# Fitting a helical minibinder to MraZ

How do you cover an oily surface that is threaded with polar groups? Burying hydrocarbon is generally favorable, but a polar group that loses its water needs another partner. That is the problem on the transcriptional regulator MraZ from Alphaproteobacteria, where our site mixes aromatic, aliphatic and charged side chains across helices, strands and loops.

Here is the target: MFLSTSHNKIDKKGRVSVPATYRNQLEIEGGSLILFQSLQFKCLEGTTVKRMKQYIDAIDDLDAMSNEASILRMMMADSFELKYDSEGRVVVPDKLLSFAKIKNTAVFMGIGRSFLIWSDVEYKNQYDKTQKILSKSGPPKLILKAKRSQVDD

And here is our starting minibinder, with 65 residues and three helices: GDREFAIEFLQLNILEYIEEIKESDDKGEKNFLRQRAKFAAMNLADVAEKDLDDVEKKVEELLNS

Modelled complex:
């Protein structure tokens, strides 16, 4: 499972350290990192071969002739399989860096069986948006609140 | 912590998808948004250590409310 957030410097060639805990998880699943443009955010998504197969299977459940299915296939087709070096670094392709607007800092954010890589600016924007909602309305209780009310007697 | 932030981020994401689905008049857009919500639910179930079926049931309940 990919957890925690790490702010790592990225050099001019696109070389960046993958967090050590993320590498531990990747080794359990064969050592390959798959990196692609996020479908949701102006960031990158990194995942395992197993998770990528799950995304592909979900796309196959869509109407193959739909515009939406075509968009998803094209974004997945631009995915890159990367291997980290002996120092734990990968070289992120320029196409992905340009999409995510990553320049000097890459922010690794773990979200379970995948992780996100943000620019520092876009990460701050998402962090501030989430904190603003939490301070105004409290934590969203979509999943936790429903389970608590069913269990408690 | 970082785990709790990821949980809140993902839950808000799913709620936004639900709102967009309810506001859409286009069947194709609804199906697309449902798939994106499914991806977010898979990650939420993992990070929150919940059963994916339970998370998906709650999403469907909210879609039908």
């Amino acid at each position: 499972m990919f957890l925690s957030t790490s702010h790592n410097k990225i050099d001019k060639k696109g070389r960046v350290s993958v967090p050590a805990t993320y590498r531990n998880q990747l080794e359990i699943e064969g050592g390959s990192l798959i990196l692609f443009q996020s479908l949701q955010f102006k960031c990158l998504e990194g995942t395992t071969v197993k998770r990528m197969k799950q995304y592909i299977d979900a796309i196959d459940d869509l109407d193959a002739m739909s515009n939406e299915a075509s968009i998803l296939r094209m974004m997945m087709a631009d995915s890159f399989e990367l291997k980290y070096d002996s120092e734990g670094r990968v070289v992120v392709p320029d196409k992905l860096l340009s999409f995510a607007k990553i320049k000097n800092t890459a922010v690794f954010m773990g979200i379970g069986r995948s992780f996100l890589i943000w620019s520092d600016v876009e990460y701050k924007n998402q962090y501030d948006k989430t904190q603003k909602i939490l301070s105004k309305s409290g934590p969203p209780k979509l999943i936790l609140k429903a389970k608590r009310s069913q269990v408690d007697d | 912590g970082d785990r709790e932030f990821a949980i809140e981020f993902l839950q808000l994401n799913i709620l936004e998808y639900i709102e967009e689905i309810k506001e859409s008049d286009d069947k194709g857009e609804k199906n697309f948004l449902r798939q994106r919500a499914k991806f977010a639910a898979m990650n939420l179930a993992d990070v929150a250590e919940k059963d994916l079926d339970d998370v998906e049931k709650k999403v469907e309940e909210l879609l039908n409310s």

However believable they seem, all the structures and binding effects here are computed, not measured. Every mutation is in the binder, and each mutant is built on, and compared with, the best design so far.

## The target's C-terminal stretch

We begin with K to R at position 58, which scores about the same. In helix 3, the lysine rests against target L142 and I143, while arginine only grazes target L142 and K145. The charge is unchanged, and we keep the starting design.

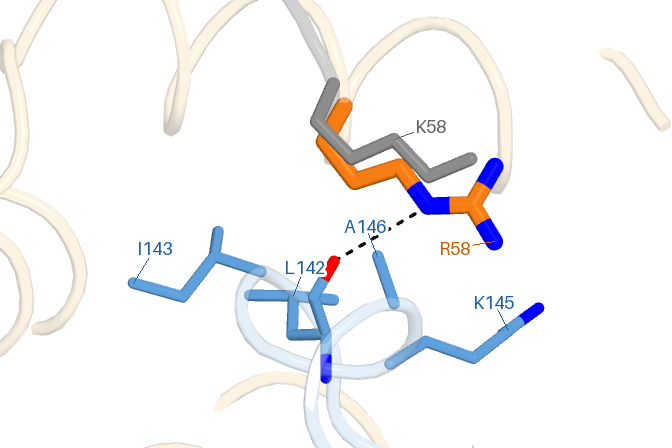
K to R at position 58, with the old side chain gray, the new one orange, and target residues including L142, I143 and K145 blue. Dashes in these pictures mark polar contacts in a single prediction; some don't hold up in repeat predictions, and the text doesn't count them.

E to R at position 8 also leaves predicted binding about level. This helix 1 glutamate touches target L134 and P139, and arginine keeps only L134. Both neighbors are nonpolar, so presumably neither charge has much to offer them.

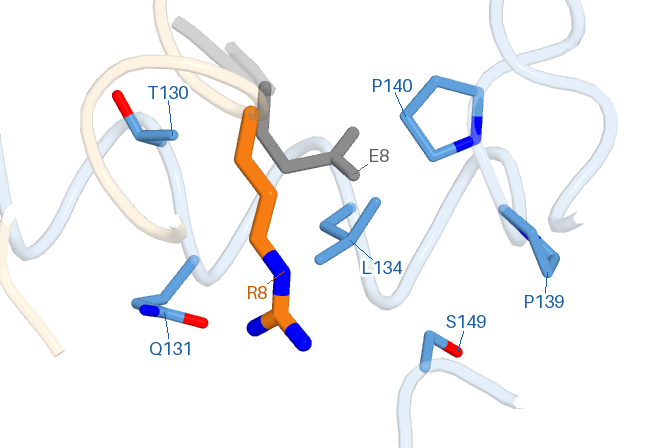
E to R at position 8, beside target L134 and P139.

Now take F to Y at position 5, E to L at position 8, and Q to A at position 11. This mutant is predicted to improve binding. Binder Y5 adds contact with target Y123 and a hydrogen bond to the backbone of target Y127. Binder L8 lies against target T130, L134 and P140, plausibly a better home for hydrocarbon than for charge. Binder A11 gives up a hydrogen bond to the target's I143 backbone but fits against P140 and L142. We cannot divide the credit, and all three go forward.

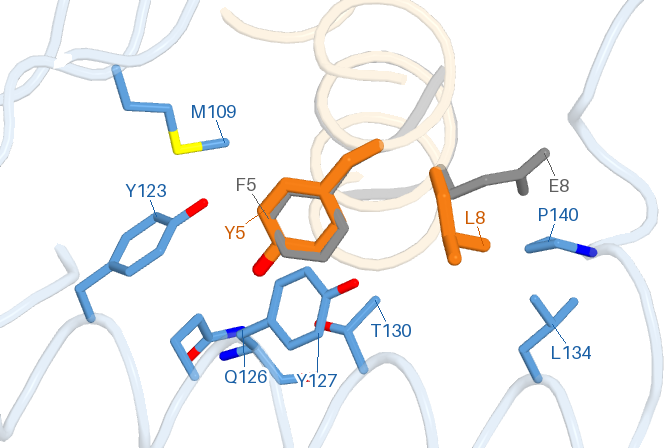
F to Y at position 5 and E to L at position 8, with target Y123, Y127, L134 and P140.

## Helix 2 and the edges of the site

With F to S at position 32, K to H at position 50, and V to I at position 55, the mutant scores below the best design so far. On helix 2, binder F32 covers target E68 and L72, whereas serine hardly reaches E68. In the binder's loop, H50 stays on target L144 but loses lysine's hydrogen bond to the K145 backbone. Position 55 remains marginal. Either loss could matter, and we keep none of these mutations.

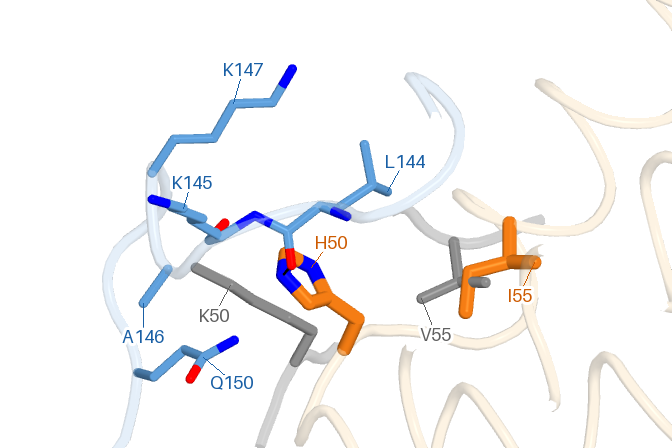
K to H at position 50 and V to I at position 55, near target L144 and K145.

E to K at position 4, F to Y at position 32, and V to F at position 59 make little predicted difference. Binder Y32 still covers target E68 and L72, suggesting that either ring serves. Positions 4 and 59 have little or no target contact, before or after.

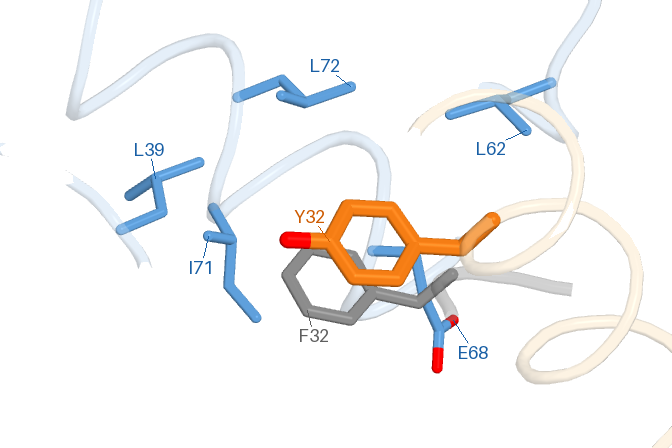
F to Y at position 32, beside target E68 and L72.

Next come D to Q at position 2, Y to W at position 17, and E to I at position 29, together predicted to impair binding. Binder Q2 still hydrogen-bonds to target T5, but no longer to its backbone. Binder W17 reaches target F41 but loses tyrosine's hydrogen bond to Q40, and position 29 loses its backbone bond to target E68. The altered polar pairings may be the cost, and we leave this mutant behind.

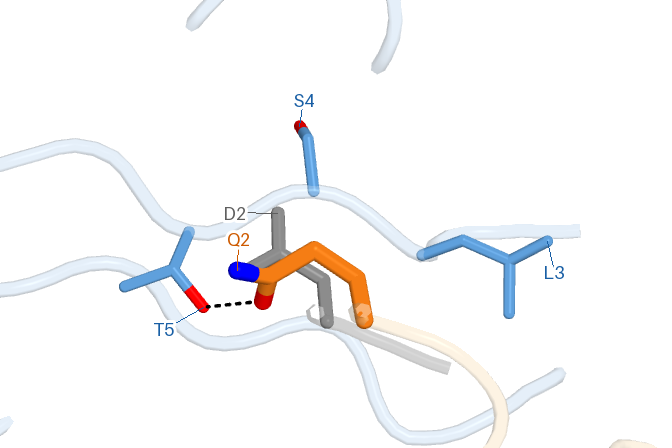
D to Q at position 2, with target L3, S4 and T5.

Combine L to V at position 10, L to V at position 44, and K to A at position 50, and the mutant scores far below the best design so far. Binder V10 still meets target I111, but V44 lets go of target L142, and A50 releases target L144 and K145. The binder also shifts on the target. Perhaps the shorter side chains no longer hold that C-terminal stretch in place. We discard all three.

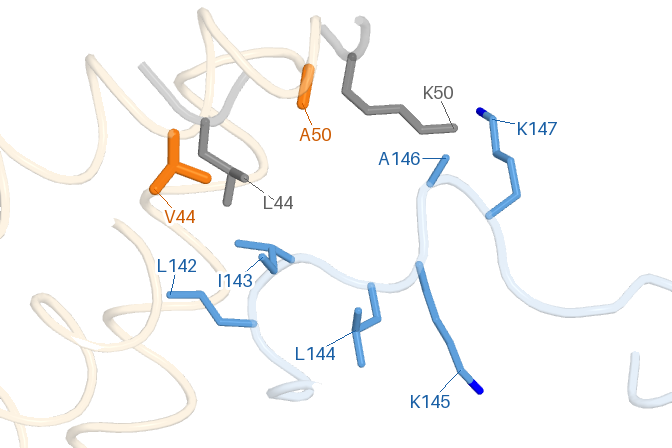
K to A at position 50 and L to V at position 44, near target L142, L144 and K145.

Q to V at position 35, on its own, is predicted to improve binding. The glutamine only skims target A58 and L62, whereas valine nestles against L62 and L72, and nearby binder F32 gains target I71. A compact nonpolar side chain seems to suit these two leucines better than an amide does. We carry V35 forward.

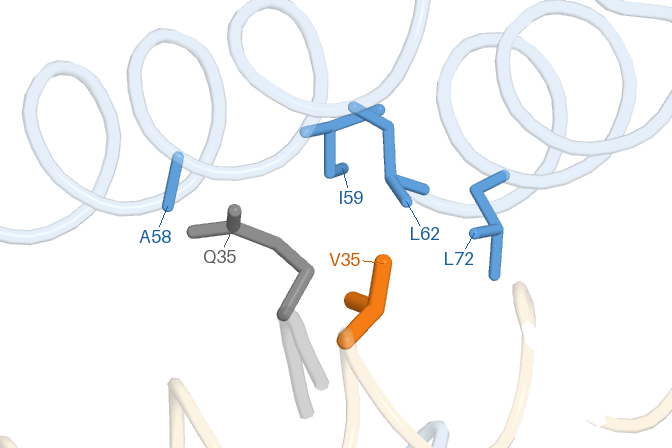
Q to V at position 35, among target A58, I59, L62 and L72.

## The face of helix 1 and the loop around target Q40

Y to F at position 5, L to F at position 12, and K to V at position 50 give a mutant that scores above the best design so far. Binder F5 keeps target M109, Y127 and T130. Binder F12 retains target T130, I133 and P140 and extends to L134 and P139. Binder K50 has no persistent contact by now, and valine just brushes target L144. The broader ring at position 12 is a tempting explanation, though it is never tested alone. All three stay.

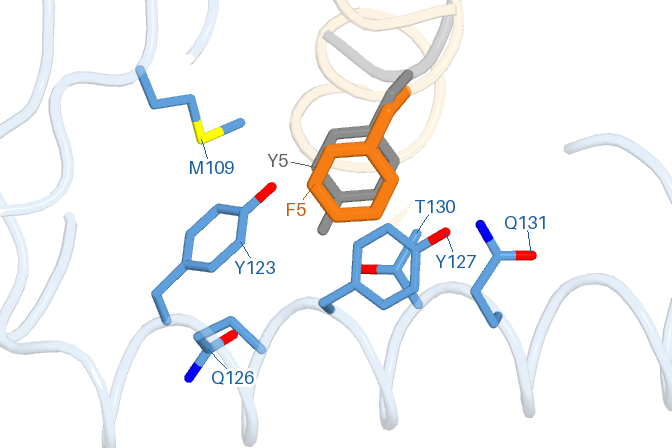
Y to F at position 5, with target M109, Y127 and T130.

Predicted binding holds steady with F to Y at position 5, R to F at position 36, and V to A at position 47. Binder Y5 gains hydrogen bonds to the target backbone at Q126 and Y127. Binder F36 loses one to target L39 but remains against L39 and Q40, while position 47 stays peripheral. Gains and losses may cancel, and we adopt nothing.

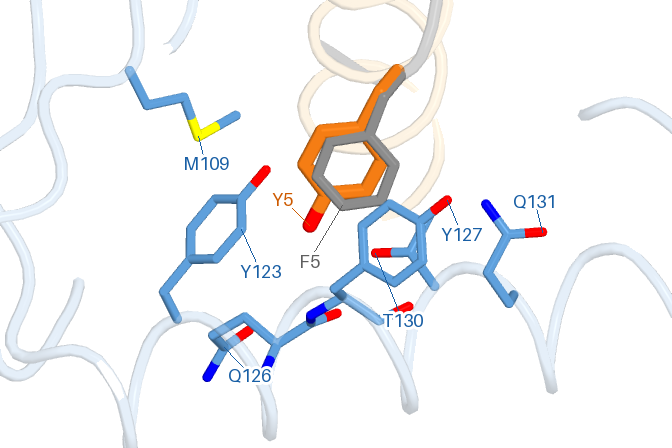
F to Y at position 5, beside target Y123, Q126 and Y127.

What about I to T at position 7, A to R at position 40, and V to M at position 55? The mutant scores about even. Binder T7 keeps target I143, and binder M55 reaches target L142. At position 40, a backbone hydrogen bond to target Q40 gives way to arginine's bonds with Q40 and Y55 and a salt bridge with E45. These may only repay the cost of taking arginine out of water.

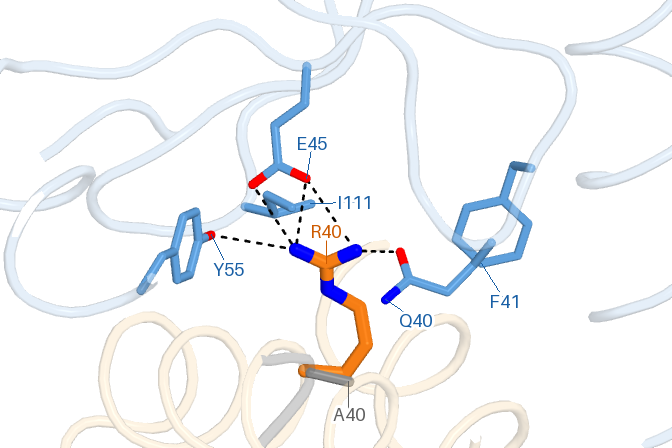
A to R at position 40, with target Q40, E45 and Y55.

L to E at position 15, V to A at position 47, and E to G at position 49 produce another near tie. Binder E15 keeps leucine's contacts with target P140 and L142 and hydrogen-bonds to the K141 and L142 backbone, which may compensate for placing a charge there. Position 47 remains at the fringe, and binder G49 loses target M1.

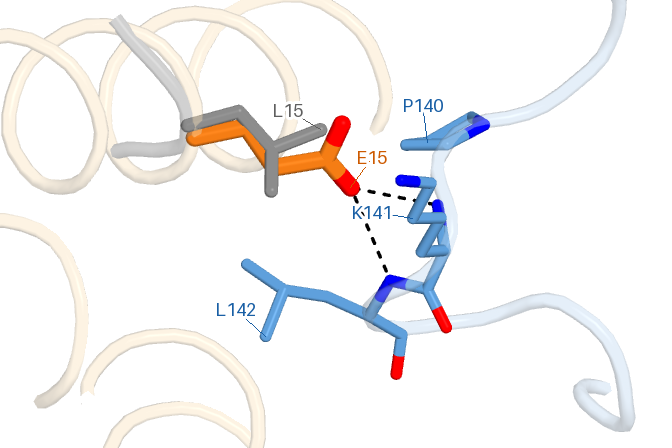
L to E at position 15, alongside target P140, K141 and L142.

## Around target Y55 and Y127

Now we change F to L at position 32, M to Y at position 42, and N to M at position 43. This is predicted to impair binding severely. Binder L32 loses target E68, I71 and L72, and binder Y42 loses target R51, Q54 and Y55. Binder M43 still touches target I111 but lacks asparagine's hydrogen bond to Y55. Helix 2 gives up several holds at once, so we cannot blame just one, and we drop the mutant.

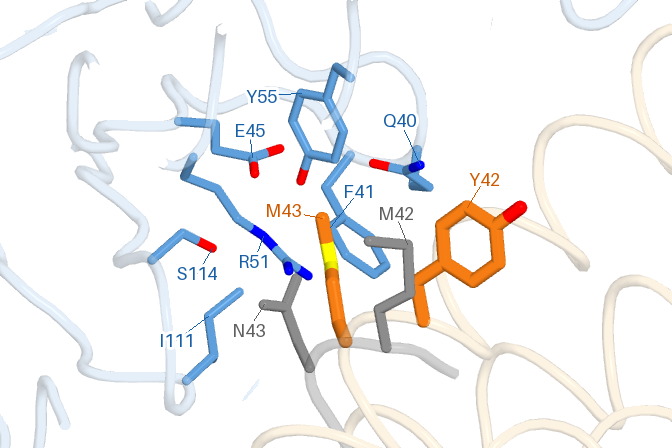
N to M at position 43 and M to Y at position 42, near target R51, Y55 and I111.

F to N at position 5, L to V at position 10, and V to F at position 59 score roughly level with the best design so far. Binder N5 loses target M109 and T130 but hydrogen-bonds to Y123. Binder F9 picks up target Y123, Y127 and T130, perhaps compensating. Both F9 and V10 lose target F41, and position 59 stays marginal. Since V10 is tolerated here and K50 proves replaceable, suspicion for the earlier drop involving V10 falls on V44.

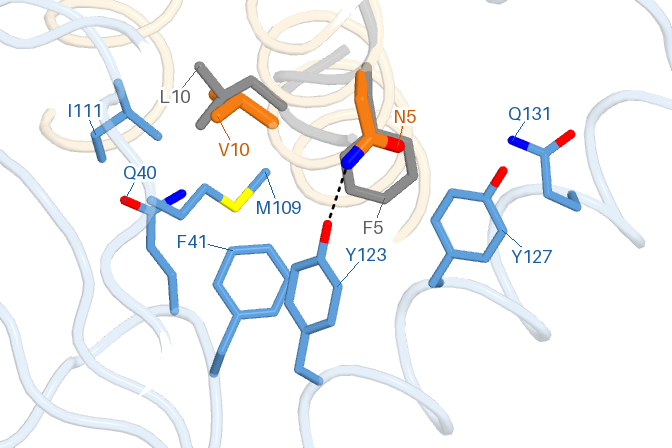
F to N at position 5 and L to V at position 10, with target F41, I111, Y123 and Y127.

With F to E at position 5, N to H at position 43, and V to G at position 59, predicted binding is essentially unchanged. Binder E5 hydrogen-bonds to target Y123, and binder F9 again picks up the neighboring surface. Binder H43 preserves the bond to target Y55 and adds one to E45, suggesting that polarity suits this spot. Position 59 still only grazes target L142.

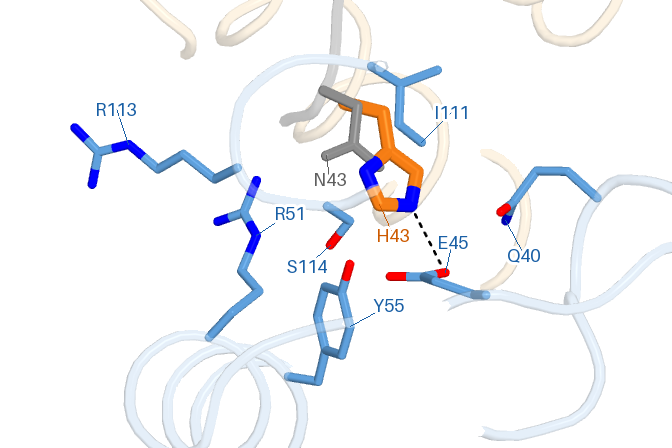
N to H at position 43, among target E45, Y55 and I111.

R to N at position 36, E to Y at position 49, and D to Y at position 54 score on a par with the best design so far. Binder N36 stays against target L39 and Q40 without arginine's hydrogen bond, which again looks dispensable. Binder Y49 only skims target M1 and L3, while binder Y54 settles on target L144 and K145, with no evident net benefit.

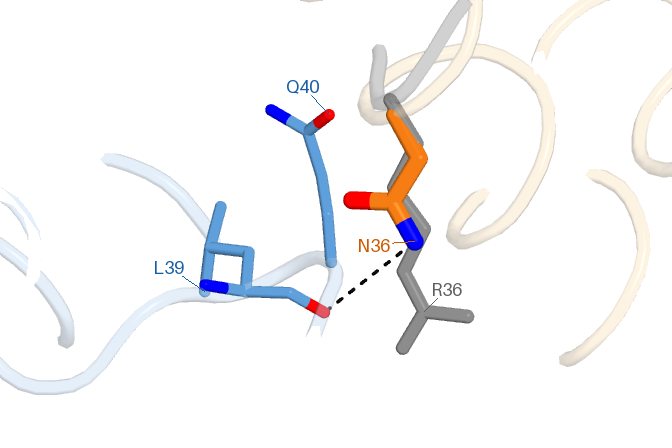
R to N at position 36, beside target L39 and Q40.

## The whole interface

Our overall best design differs from the start by L8, A11, F12, V35 and V50, with position 5 back at phenylalanine. It scores far above the starting design, and its interface is predicted with confidence.

Here is its sequence: GDREFAILFLAFNILEYIEEIKESDDKGEKNFLRVRAKFAAMNLADVAEVDLDDVEKKVEELLNS

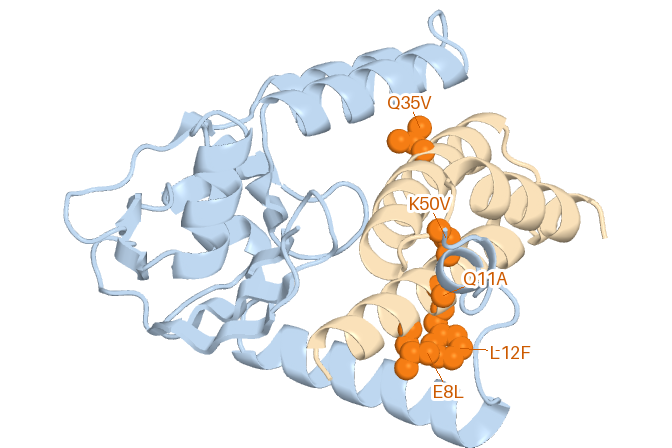
The final complex, with the target pale blue, the binder pale orange, and side chains that differ from the start as orange spheres.

So what does MraZ want? On binder helix 1, the predictions favor a nonpolar face: L8, A11 and F12 along the target surface from T130 to I143, although each arrives with other mutations. Binder F9 sits among target F41, M109, L116 and W118, but is never varied. On helix 2, they favor valine at position 35 against target L62 and L72, the only gain traced to a single mutation. More tentatively, they favor an aromatic ring at 32, methionine at 42, a hydrogen-bonding partner for target Y55 at 43, and a leucine at 44 that reaches target L142.

Binder positions 5, 36 and 59 appear tolerant, and added polar contacts do not reliably improve predicted binding. Avoid the combinations that strip the ring from 32, shorten 44, or disturb the hydrogen bonds at 2, 17 and 43. The predictions favor covering this target's oily patches while keeping its polar groups partnered.